# Side-chain swaps in a minibinder against Cas2

The target is the bacterial CRISPR-associated endoribonuclease Cas2.

Target sequence: MTCVVAYDIESDAVRTRLAKFLEGQGVRLQKSVFAVDVERHTFKRFLGQIEGITRKTGKVAVFRLCVGCQNNALGVGEGGERFHVF

Starting binder: SSKEALKSQFKEILKYLKKIGYADKELKKIIKKIIKLLEKEDWKKARKESKKLANRIEKAAEKVKDPEKRLILKALYGMAAVPYEMIKKEENS

The two are predicted to dock like this:
Amino acid sequence: MTCVVAYDIESDAVRTRLAKFLEGQGVRLQKSVFAVDVERHTFKRFLGQIEGITRKTGKVAVFRLCVGCQNNALGVGEGGERFHVF
Amino acid sequence: SSKEALKSQFKEILKYLKKIGYADKELKKIIKKIIKLLEKEDWKKARKESKKLANRIEKAAEKVKDPEKRLILKALYGMAAVPYEMIKKEENS
Repeated sequence: MTCVVAYDIESDAVRTRLAKFLEGQGVRLQKSVFAVDVERHTFKRFLGQIEGITRKTGKVAVFRLCVGCQNNALGVGEGGERFHVF
Repeated sequence: SSKEALKSQFKEILKYLKKIGYADKELKKIIKKIIKLLEKEDWKKARKESKKLANRIEKAAEKVKDPEKRLILKALYGMAAVPYEMIKKEENS
């Protein structure tokens, strides 16, 4: 399953750590945007790894892409101020 | 099929552009053109239009002041850039 991860993080340390993690998981599309392949059964773990790296800093959006393109983006209750899953 | 998956992906991009208030007339036109070109399996033209879409979303993200909407636009750029590579592979098949 292909995901797009975009972020807006002011802390240089957190931003660098997240970018390094994502570079190990997939391909950079531009400065703050990555495409990564994540297995469906490990998707929640992947989100947890991102949350652990970013903690209370910055904003992150994750979009799932799949064959047949049933994107679950903008789910009710996911719209907190800092972490979005689509 | 790759054609149907690609068409669905661009429909989703349009859906989210509308939800955040950034589906202007030109973006709608480009997306509708891409979907028609994919239906015709005109991969070369669809690829060019998909790149055009991605570039316009990127420019919109640079201008938006709302951090949340800017973040979503950055993600939508990525959602348009990934299908571009898939279309390119179909063109070479």

All structures and binding effects described here are computed, and none has been measured.

## Step 1: Q9F, L71F, A81W

With Q9F, L71F and A81W, the binder is predicted to bind more weakly than the parent, the best design so far. In helix 4, F71 keeps leucine's contacts with target A6, Y7 and K59–A61, and W81 reaches target Q30. In helix 1, F9 still meets target L65. However, the binder shifts and its R70 loses a salt bridge to target D8, perhaps to accommodate the rings.

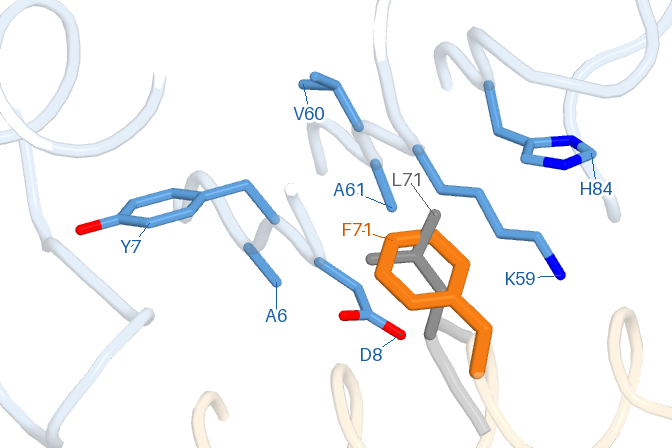
L71F beside target A6–D8 and K59–A61, with the old side chain gray, the new one orange and target residues blue. Dashes in these pictures mark polar contacts in a single prediction; the description keeps to bonds found in a majority of the models.

## Step 2: E68L, M79W, V82M

Predicted binding is far weaker after E68L, M79W and V82M, and no reliable complex emerges. In the parent, helix 4 lays M79 against target F63 and L65, V82 against L65, and E68 against H84. Tryptophan may be too bulky to replace flexible methionine.

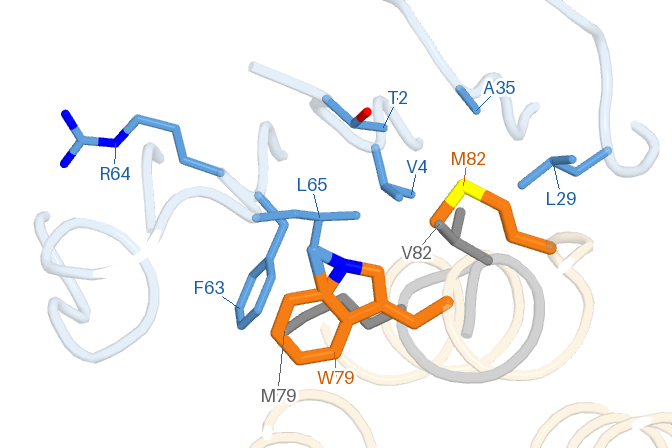
V82M and M79W near target V4, F63 and L65.

## Step 3: G78K, A81R

G78K and A81R are also expected to bind far more weakly, leaving the binder's placement uncertain. The parent's G78 skims target V4, L29 and V33, and its A81 skims L29. Long, charged side chains probably suit this hydrophobic strand surface poorly.

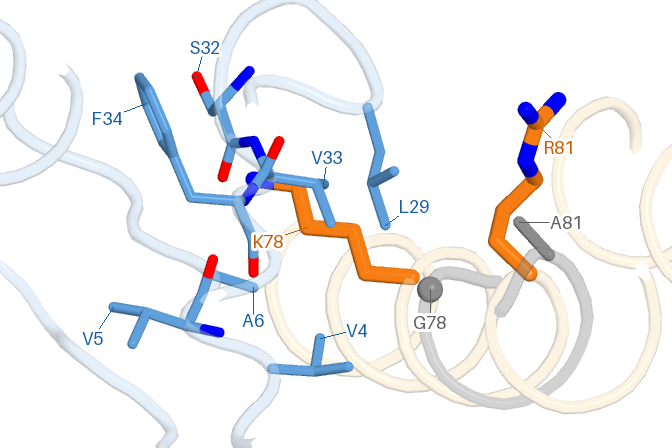
G78K and A81R, laid onto the parent's pose, near target V4, L29 and V33.

## Step 4: S8K, A75G

The variant with S8K and A75G is predicted to bind more tightly and becomes the parent. K8 brushes target G68, where serine had no lasting contact. A75 rested on target F63, whereas G75 only grazes V4, A6 and F63. Losing the methyl might help helix 4 settle, but these light contacts do not establish a cause.

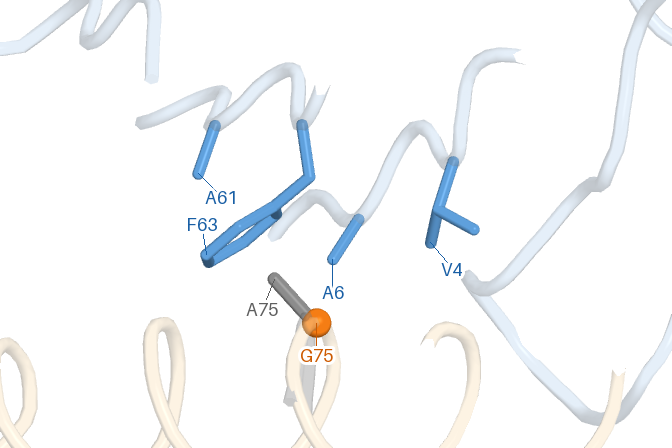
A75G facing target V4, A6 and F63.

## Step 5: E12R, E58R, G78S

Together, E12R, E58R and G78S give far weaker predicted binding. R12 gains a hydrogen bond to the backbone of target R64, while R58 in helix 3 loses a faint contact with target Q30. S78 presses on target V4 and the binder moves, suggesting, as in step 3, little room at position 78.

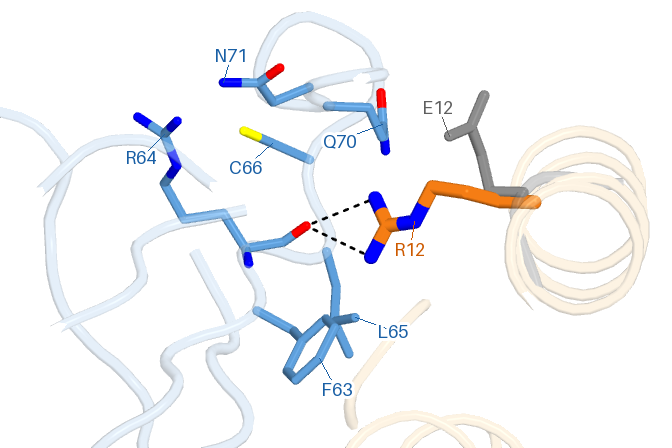
E12R near target F63, R64 and L65.

## Step 6: A5S, Q9D

A5S and Q9D leave predicted binding about the same, so the parent stays. The binder shifts, and S5 meets target C66. D9 keeps glutamine's contact with target L65, adding backbone hydrogen bonds to C66 and V67 and a salt bridge to target R82. Extra contacts evidently need not bring a net gain.

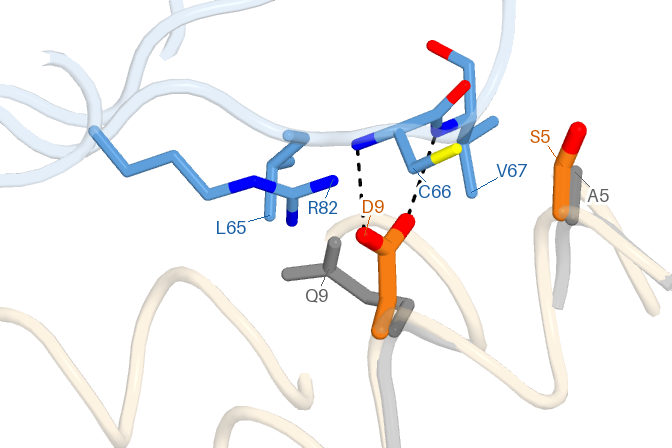
Q9D and A5S near target L65–V67 and R82, with the old binder laid onto the new pose.

## Step 7: A5S, E68F

Little changes in predicted binding with A5S and E68F, and neither is kept. Like alanine, S5 just grazes target V67. F68 trades glutamate's salt bridge to target K59 for contact with target V76 and H84, so that bridge appears replaceable.

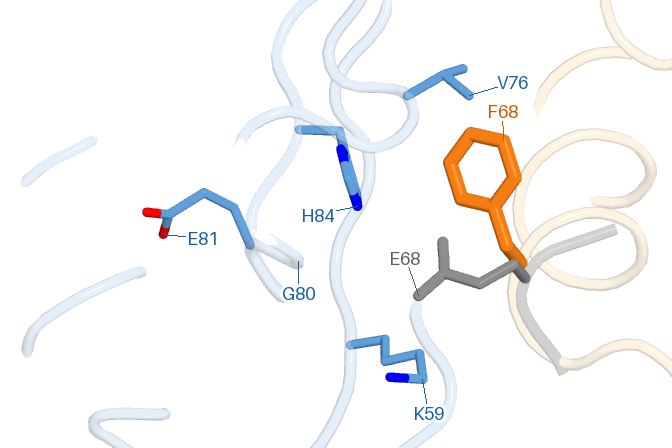
E68F among target K59, V76 and H84.

## Step 8: L76I, M79Y

The pair L76I and M79Y is predicted to bind far more weakly. I76 loses leucine's slight touch on target F63, and Y79 keeps target L65 but also gives up F63. A rigid ring probably follows this surface less well than methionine.

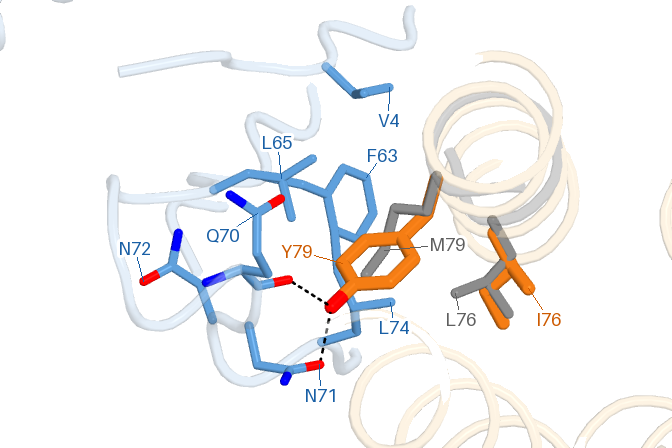
M79Y and L76I near target F63 and L65.

## Step 9: Y77V, V82Y

Modelled binding becomes far weaker with Y77V and V82Y. The shorter V77 retains target Q30 but loses L29. Y82 stays on target L65, reaches A35 and hydrogen-bonds to T2, yet the binder shifts. Lost coverage at 77 or added bulk at 82 could be responsible.

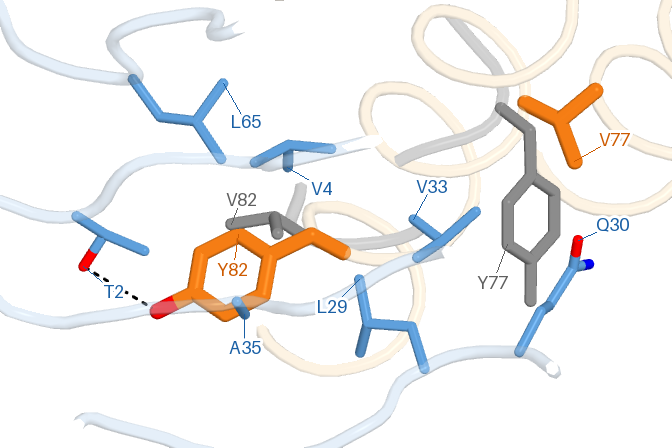
V82Y and Y77V near target T2, L29, Q30 and L65.

## Step 10: E68A, R70G

After E68A and R70G, the binder is expected to bind far more weakly. The salt bridges from E68 to target K59 and from R70 to target D8 both vanish. Step 7 makes R70 the likelier culprit, although A68 lacks phenylalanine's compensating contacts. Glycine may also loosen the helix.

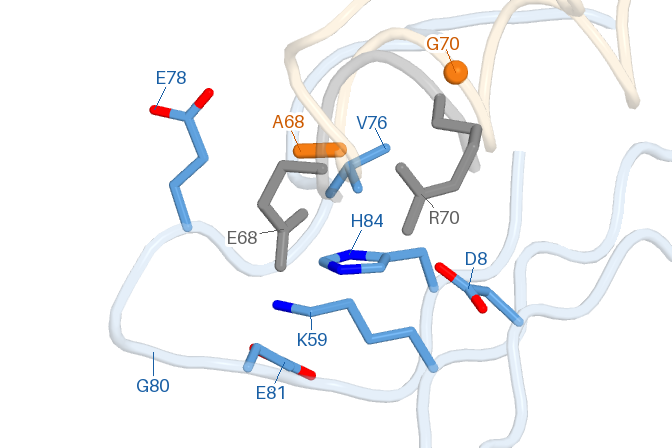
E68A and R70G near target D8 and K59.

## Step 11: L71W, M79W

L71W and M79W yield far weaker predicted binding and no trustworthy docking arrangement. The parent's L71 nestles between the target strands carrying A6 and A61, and its M79 covers F63 and L65. Tryptophan could overfill either site.

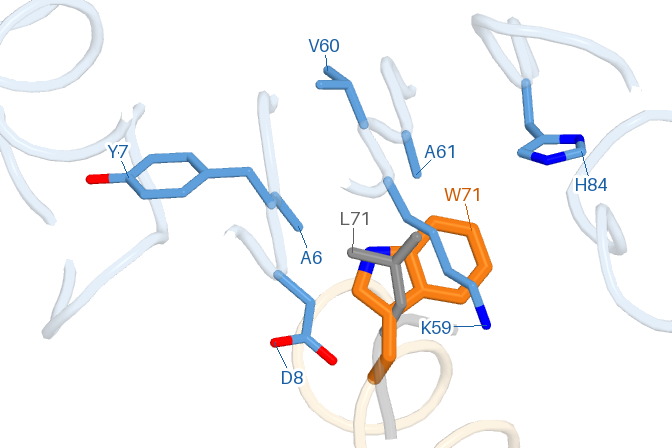
L71W beside target A6, Y7 and K59–A61.

## Step 12: L71D, L76I

With L71D and L76I, computed binding is again far weaker and the complex is ill defined. L76 only skimmed target F63, whereas L71 was closely surrounded. Aspartate at 71 would put a charge against target A6 and A61, near acidic D8, which is probably costly.

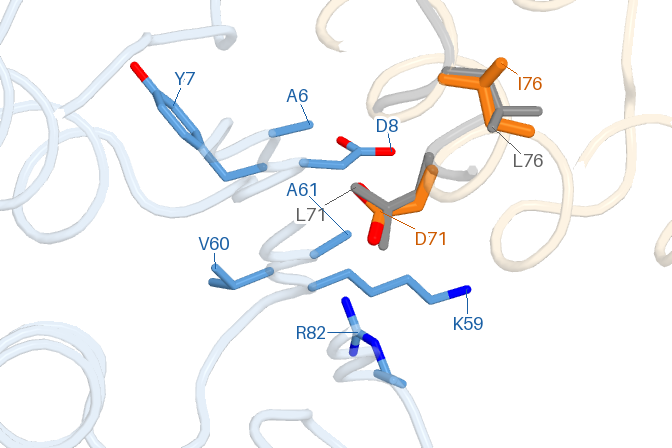
L71D and L76I, shown with target A6–D8 and K59–A61.

## Step 13: E68N, R70K, G75K

The swaps E68N, R70K and G75K are predicted to bind far more weakly, with no dependable placement. N68 lacks the charge that paired with target K59, while K70 could in principle still pair with D8. K75 probably crowds target V4, A6 and F63, which even glycine touches.

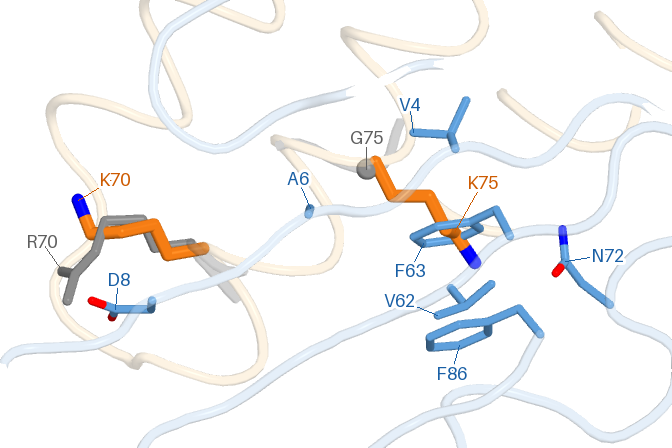
G75K and R70K, laid onto the parent's pose, near target V4, A6, D8 and F63.

## Step 14: S2I, A5S, E58D

Tighter binding is predicted for S2I, A5S and E58D, and all three carry forward. Position 2 still has no lasting target contact, and position 5 still grazes target V67. The shorter D58 hydrogen-bonds to target Q30, which glutamate only brushed. That bond is a plausible cause, though no variant isolates it.

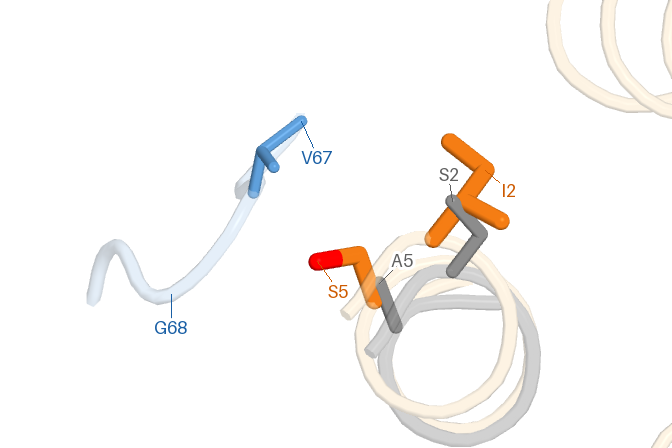
A5S and S2I, shown with target V67 and G68.

## Step 15: E68M, R70M, Y77N

Predicted binding turns far weaker with E68M, R70M and Y77N, and the binder cannot be placed reliably. Methionines cannot form the parent's salt bridges to target K59 and D8, and asparagine offers less surface than tyrosine for target L29 and Q30.

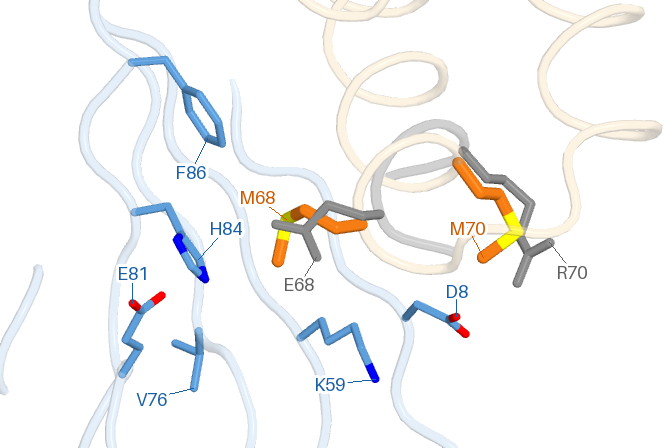
E68M and R70M near target D8, K59 and H84.

## Step 16: E68K, M79F

A binder carrying E68K and M79F is expected to bind far more weakly. K68 touches target H84, but loses glutamate's hydrogen bond to it and the salt bridge to K59, which may now repel it. F79 keeps target F63 and adds L65, so the contacts show no obvious fault there.

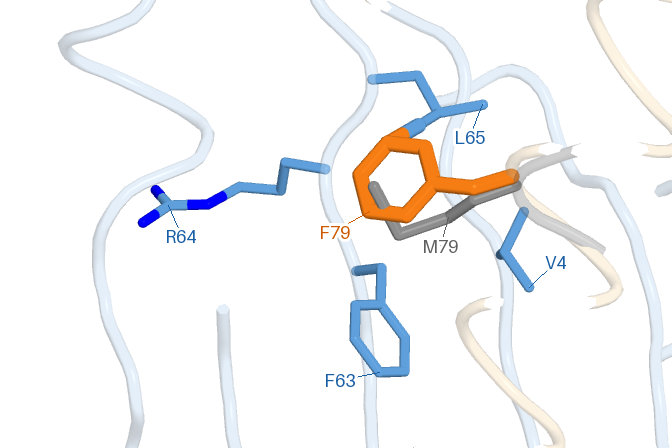
M79F near target F63 and L65.

## Step 17: Q9D, Y16H

Q9D and Y16H are predicted to bind more tightly, making a new parent. D9 keeps glutamine's hydrogen bond to the backbone of target C66 and adds one to V67; a carboxylate suits a loop's backbone NH groups. H16 meets target F63, whereas tyrosine lay on target F86. Binder S5, L6 and K8 also settle against C66 or V67. Since Q9D brought no gain in step 6, H16 or the intervening swaps may matter.

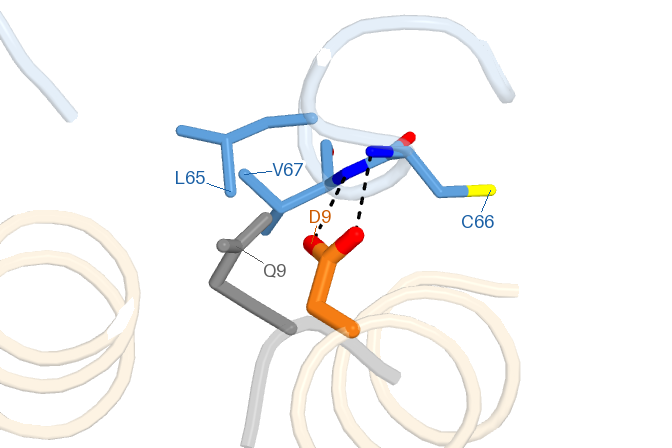
Q9D beside target L65, C66 and V67.

## Step 18: L71N, K74A, A81S

L71N, K74A and A81S give far weaker predicted binding, and the parent stays. N71 hydrogen-bonds to the backbone of target A6 but abandons K59–A61, and binder E68 loses its salt bridge. A74 and S81 shed only light contacts, so the missing leucine is the likeliest explanation.

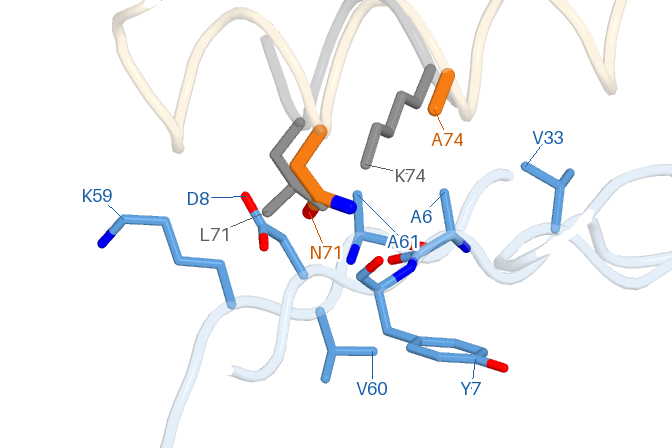
L71N and K74A near target A6–D8, V33 and K59–A61.

## The final design

The best design comes from step 17 and carries S2I, A5S, S8K, Q9D, Y16H, E58D and A75G. It is predicted to bind far more tightly than the starting binder, with a confidently modelled interface.

Final binder: SIKESLKKDFKEILKHLKKIGYADKELKKIIKKIIKLLEKEDWKKARKESKKLANRIDKAAEKVKDPEKRLILKGLYGMAAVPYEMIKKEENS

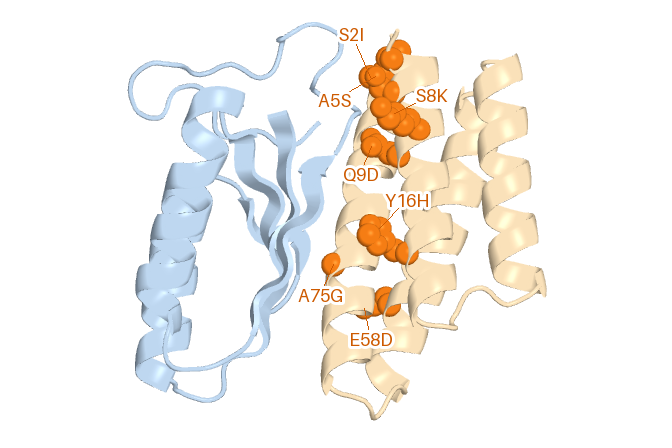
The whole final complex, with the target pale blue, the binder pale orange and side chains that differ from the start as orange spheres.

## What Cas2 wants from a binder

The predictions favor a helix 4 fitted closely to the target's strands. That means leucine at 71 against target A6, Y7 and K59–A61, methionine at 79 on F63 and L65, valine at 82 on L65, and tyrosine at 77 by Q30. Binder positions 75 and 78 appear to need minimal side chains. R70 pairs with target D8 and E68 with K59, though phenylalanine at 68 is tolerated.

Beyond that helix, the predictions favor short hydrogen-bond acceptors: D58 for target Q30, and D9 for the C66–V67 backbone, accompanied by H16 on target F63.

They disfavor aromatic or polar replacements at 71, rings at 79, long charged side chains at 75 or 78, and loss of R70. Because every swap came with others, these preferences remain inferences from combinations.